# Fitting a minibinder to a C2 NT-type domain

An exposed valine marks the binding site on this target, a C2 NT-type domain-containing protein from Brassicaceae. It shares a strand with an isoleucine, forming a hydrophobic patch with charged residues around it.

Target sequence: MLLNLRTKSRKDNGVLVEYLISIKELKPWPTSQVPAQCVLLKWEHGKNSSGSFIAVVGNDTIMFNESFRLTLTLDPKGGAENKFQKNLLELHVYDAKKKDKGVKNKLLGSAVVNLADYGVLTNTVPVGAPFTFKKSSRNDNRNGKFVISLNELSVTNTLLYEMECIWFDHNRN

Starting 64-residue minibinder: MKEMFDELKRRIKDKESRERLDAIIEVFAGGEAEALLEELAKKSDEAIERSLARAAEGIDERKR

All structures and outcomes here are computed rather than measured, with each effect judged by comparing predicted interfaces. Every mutant is made from, and compared with, the parent sequence, meaning the best design so far. Mutations are always in the binder.

## Helices 3 and 4

How does S51->E change predicted affinity for the target?

Prediction: It probably lowers it. Binder S51, on helix 4, hydrogen-bonds to target E66, whereas the mutant cannot be placed reliably. Repulsion between the glutamates is a plausible cause.

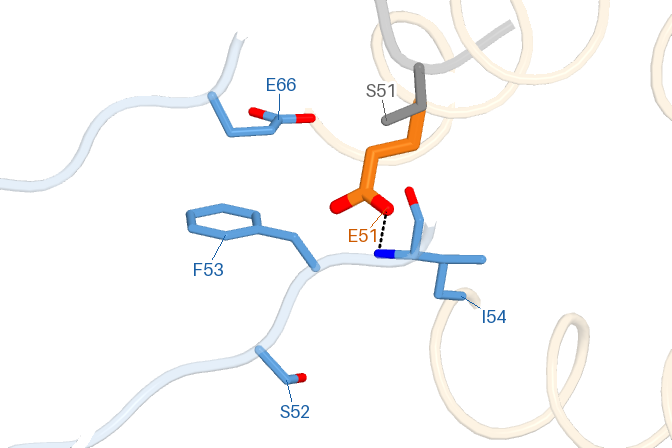
S51->E near target S52, F53, I54 and E66, with the old side chain gray, the new one orange and target residues blue. These views use one predicted model apiece and draw its polar contacts as dashes; the text counts only contacts that most of the models share.

Would ordering A35->G give a better predicted binder?

Prediction: No, a far worse one. Binder A35, on helix 3, rests against target A96, and with glycine no dependable complex emerges. Losing the methyl group may both remove that contact and loosen the helix.

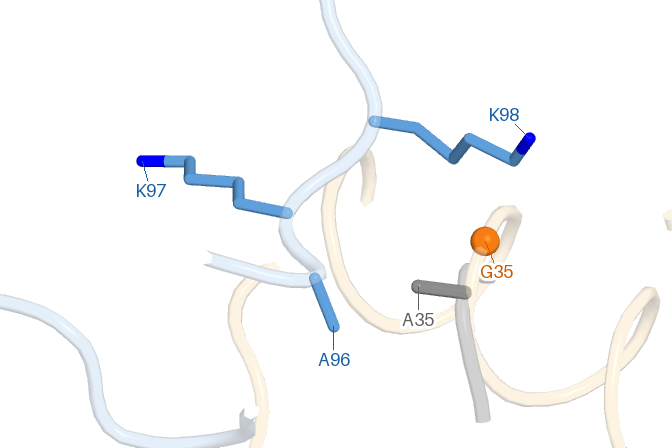
A35->G laid onto the parent's pose, with target A96, K97 and K98.

Is A56->M expected to hold the target more firmly than the parent sequence does?

Prediction: Yes, more firmly, and M56 is carried forward. Neither side chain at this helix 4 position keeps steady contact with the target. Elsewhere, binder R62 gains a hydrogen bond to the backbone of target V57, binder E32 approaches the like-charged target D95, and binder R54 stops packing against target E66. These shifts do not clearly explain the gain.

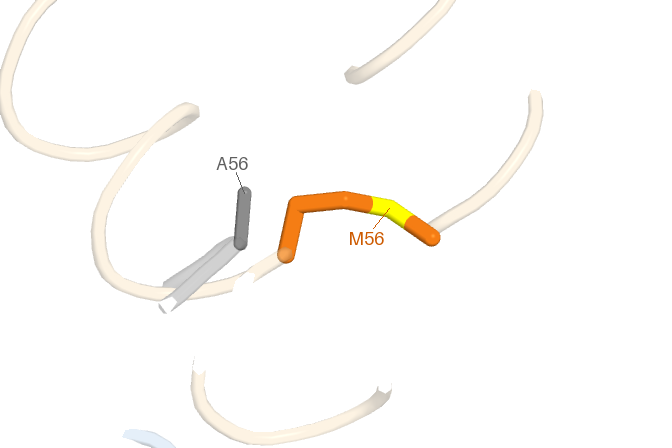
A56->M, with no target residue close enough to draw.

Is any binding penalty predicted for A35->L?

Prediction: Yes, a large one. The alanine's contact with target A96 gives way to an uncertain binding mode. Leucine is also hydrophobic and suits a helix, so its bulk is the likely problem.

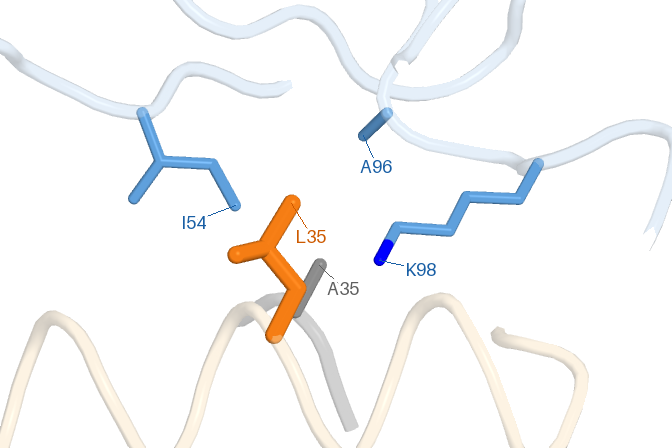
A35->L with target I54, A96 and K98.

What does A35->P do to modelled affinity?

Prediction: It probably lowers it sharply. The alanine against target A96 is lost again, and the mutant finds no convincing placement. Proline lacks a backbone NH and may distort helix 3. Taken with glycine and leucine, this suggests the position needs a small residue that supports a helix.

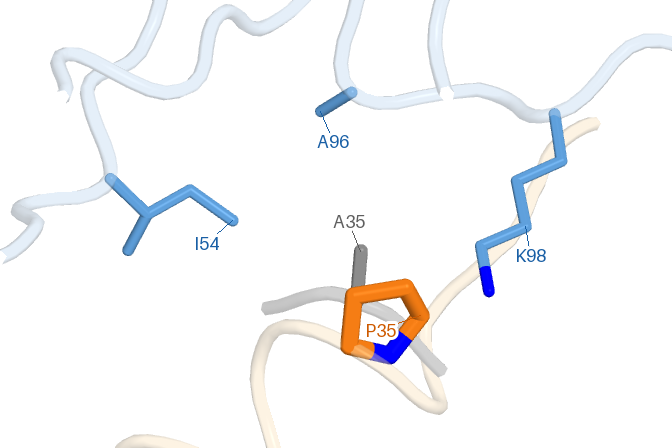
A35->P with target I54, A96 and K98.

Would E32->V be expected to make a better binder?

Prediction: Yes, and V32 joins the parent sequence. Binder E32, on helix 3, hydrogen-bonds to the backbone of target Q37 and leans on target K97, but lies near the negative target D95. Valine gives up the hydrogen bond and nestles against target C38 and K97. Target K98 also gains a backbone-to-backbone hydrogen bond with binder G31 and contact with binder E34. Trading charge repulsion for hydrophobic packing seems to outweigh the lost bond.

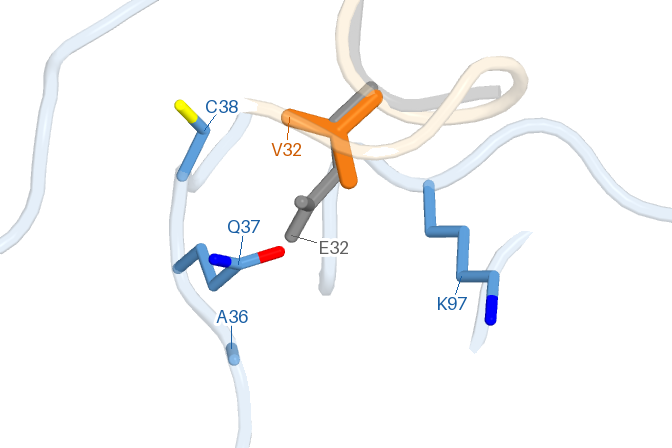
E32->V with target A36, Q37, C38 and K97.

## Across the target's strands

Does S51->Q leave the target more firmly bound in the model?

Prediction: No, much less firmly. Binder S51 now only grazes target E66. Glutamine hydrogen-bonds to that residue and to the backbone of target I54, against which it also packs. Binder K43, R50 and I59 gain contacts too, but binder G31, E34 and A35 lose theirs with target K98. The longer side chain may shift the binder away from that loop, and length could count against glutamate here as well.

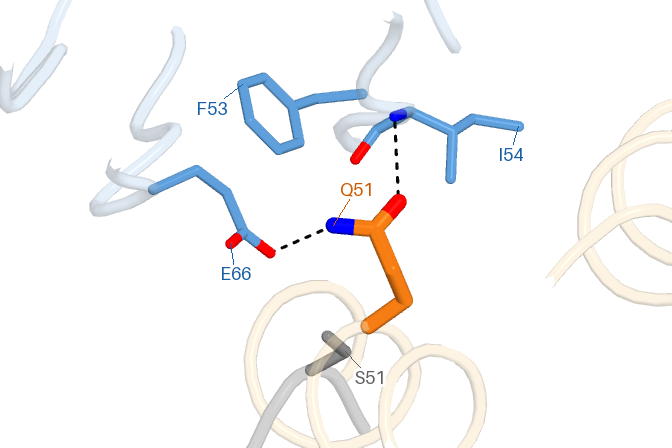
S51->Q with target F53, I54 and E66.

Does K42->E carry a predicted binding penalty?

Prediction: Yes, a heavy one. Binder K42, on helix 3, merely brushes target S52, yet the mutant has no trustworthy docked position. So slight a contact does not explain the loss, though reversing the charge near binder E38 and E39 might destabilize the helix.

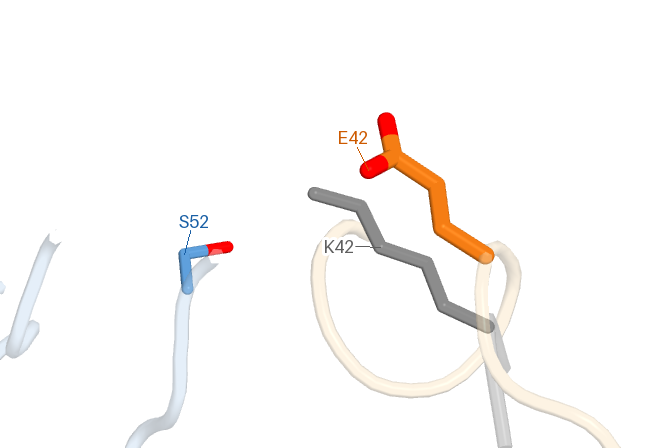
K42->E with target S52.

How does A55->D affect computed affinity?

Prediction: It probably raises it, and D55 is kept. Binder A55, on helix 4, hardly reaches target V56, while aspartate packs against it. Neighboring binder R54 stops packing against target N65, settles onto target A55 and M63, and hydrogen-bonds to the backbone of target I54. Binder E61 loses contact with target G58. The benefit may come partly from reseating the arginine.

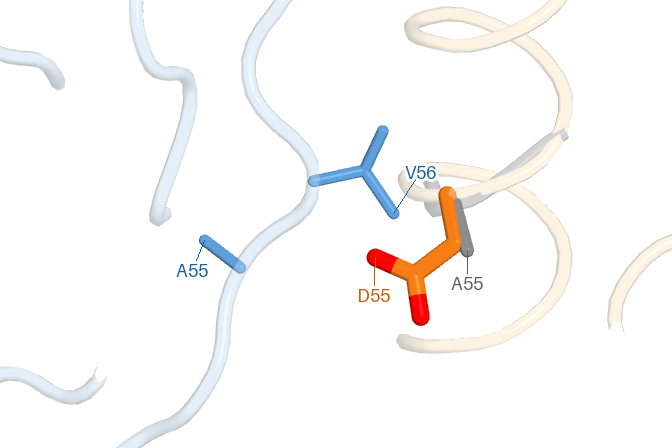
A55->D with target A55 and V56.

Would ordering K43->R improve on the parent's predicted binding?

Prediction: No, it gives a far worse design. Binder K43, in the loop after helix 3, forms a salt bridge with target E66. Arginine keeps the charge, but the complex becomes uncertain. Its longer reach and broader tip may not fit the same geometry.

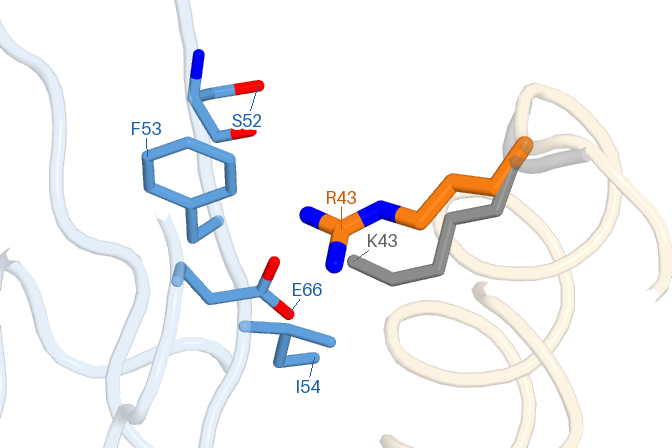
K43->R laid onto the parent's pose, with target S52, F53, I54 and E66.

Is G58->L predicted to tighten the hold on the target?

Prediction: No, it loosens it. Binder G58, on helix 4, skims target V56, V57 and G58. Leucine presses against target V56, but binder E61 leaves target N59 and D60, and binder R62 stops packing against target V57. The bulky side chain may prop the helix end away from this loop.

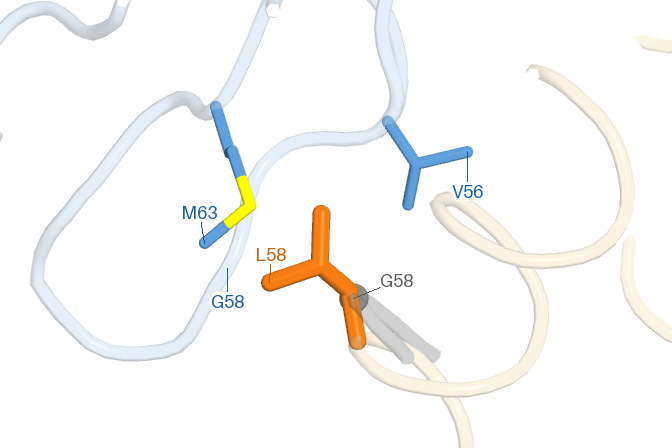
G58->L with target V56, G58 and M63.

## The target's lysine loop

Is there a modelled binding cost to E34->W?

Prediction: Yes, a large cost. Binder E34, on helix 3, lies against target K98, and the tryptophan mutant cannot be positioned with confidence. A flexible acidic side chain probably suits this positive loop better than a large neutral ring system does.

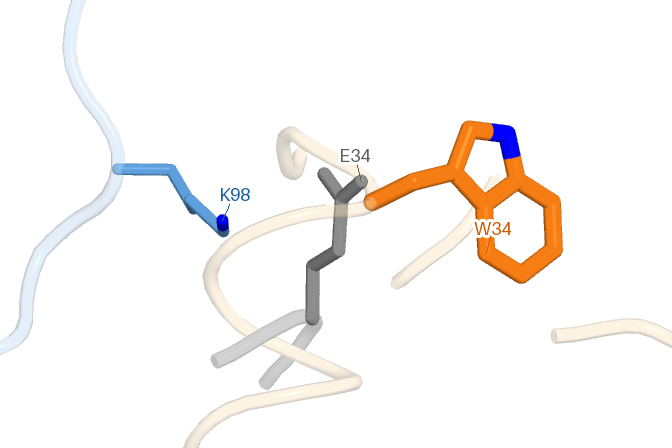
E34->W laid onto the parent's pose, with target K98.

How does G31->E change expected affinity?

Prediction: It probably lowers it greatly. Binder G31, on helix 3, hydrogen-bonds backbone to backbone with target K98. Glutamate contacts target K97 instead, while binder E34, A35 and E39 lose their packing against target K98, A96 and L40, respectively. Despite its complementary charge, it may be too long to allow a close approach.

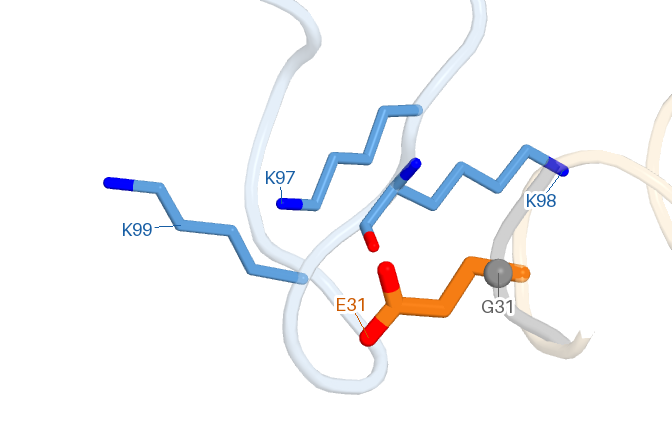
G31->E with target K97, K98 and K99.

## The valine patch and its rim

Would R54->Y make a better binder in the model?

Prediction: No, a much worse one. Binder R54, on helix 4, hydrogen-bonds to the backbones of target I54 and F64, lies against target A55, M63 and F64, and forms a salt bridge with target E66. The mutant yields no reliable arrangement, presumably because tyrosine lacks arginine's charge and its spread of hydrogen-bond donors.

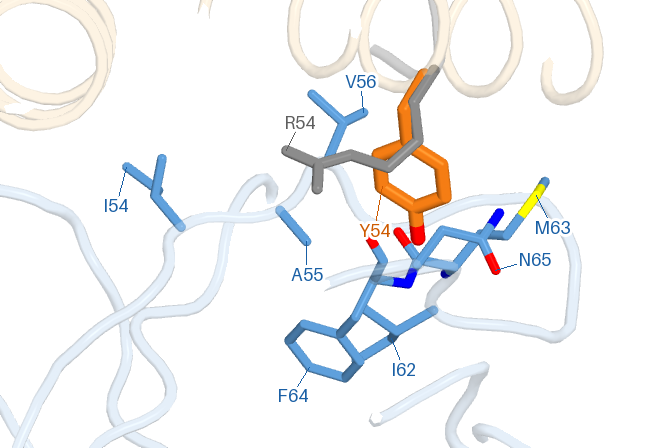
R54->Y laid onto the parent's pose, with target residues including I54, A55, M63 and F64.

Should G58->A be expected to grip the target more firmly?

Prediction: Yes, more firmly, and A58 enters the parent sequence. Alanine turns glycine's glancing contact with target V56 into packing, and binder D55 gains a hydrogen bond to that valine's backbone. As with leucine, binder R62 stops packing against target V57, but here binder E61 keeps its contacts. A methyl group seems enough to fill the gap without crowding it.

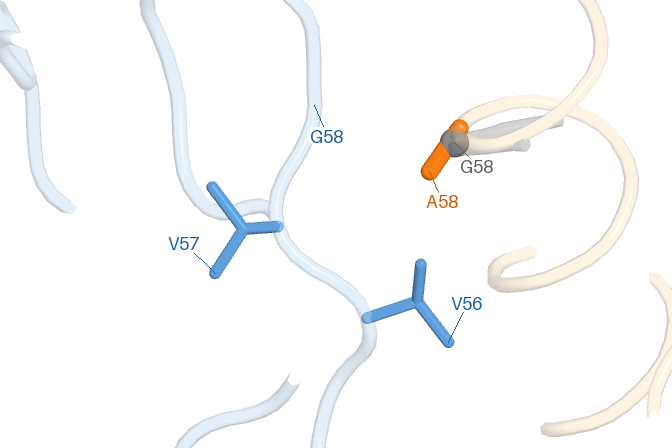
G58->A with target V56, V57 and G58.

Any predicted binding penalty from F28->W?

Prediction: Yes, a severe one. From the loop before helix 3, either ring touches target Q37, C38 and V56. With tryptophan, however, binder G31 and E34 lose their contacts with target K98, and binder L36 leaves target C38. The larger ring may displace helix 3.

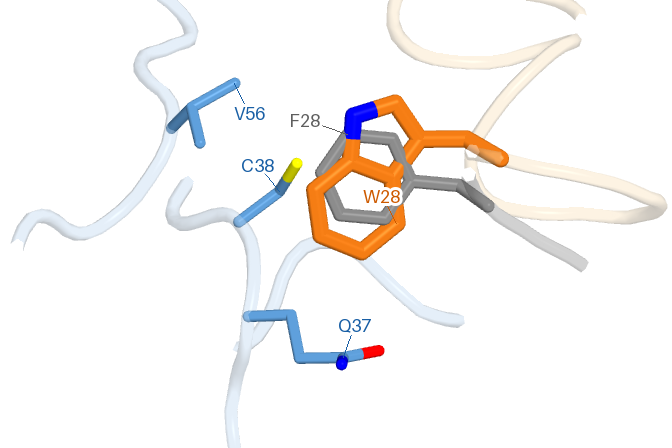
F28->W with target Q37, C38 and V56.

What effect does G31->S have on predicted affinity?

Prediction: It probably leaves it about unchanged, and the parent sequence keeps glycine. Serine, like glycine, hydrogen-bonds to the backbone of target K98, and it adds packing there. Binder F28, E34 and A35 lose contact with target C38, K98 and A96, respectively, so gains and losses may cancel.

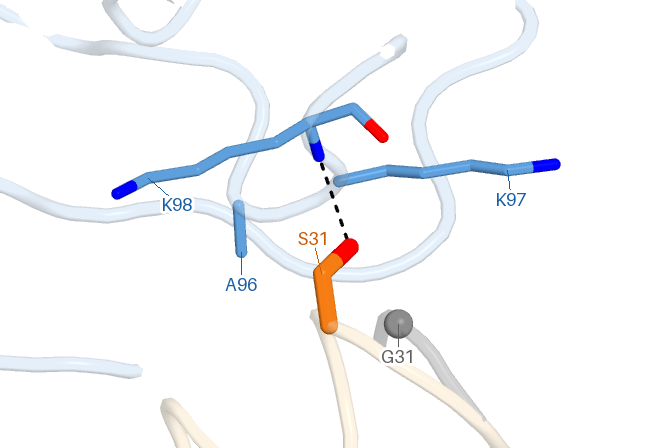
G31->S with target A96, K97 and K98.

## The whole interface

The best design carries E32->V + A55->D + A56->M + G58->A. It is predicted to bind far better than the starting design, with a confidently modelled interface.

Final sequence: MKEMFDELKRRIKDKESRERLDAIIEVFAGGVAEALLEELAKKSDEAIERSLARDMEAIDERKR

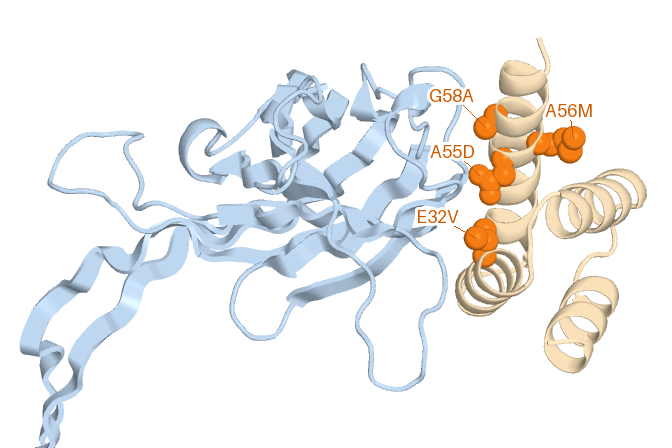
The final complex, with the target pale blue, the binder pale orange and side chains that differ from the start as orange spheres.

The predictions favor a binder that surrounds target V56 with closely fitted side chains: phenylalanine at 28, aspartate at 55 and alanine at 58. Hydrophobic binder V32 and L36 cover target C38, with the leucine also reaching target I54. Methionine is favored at binder position 56, though it makes no steady contact.

At the target's lysine loop, they favor glycine or serine at binder position 31, alanine at 35, and glutamates at 34 and 38 beside target K98. Around target E66, they favor the binder's K43, small polar S51 and R54, which also bonds to the target backbone. Lysine is preferred to glutamate at binder position 42.

They disfavor acidic side chains facing target D95 or E66, glycine or proline at binder position 35, and oversized replacements at binder positions 28, 31, 34, 35, 51 and 58. Even conservative swaps such as K43->R and F28->W fare badly, and a new local contact is worth little if another part of the interface comes away.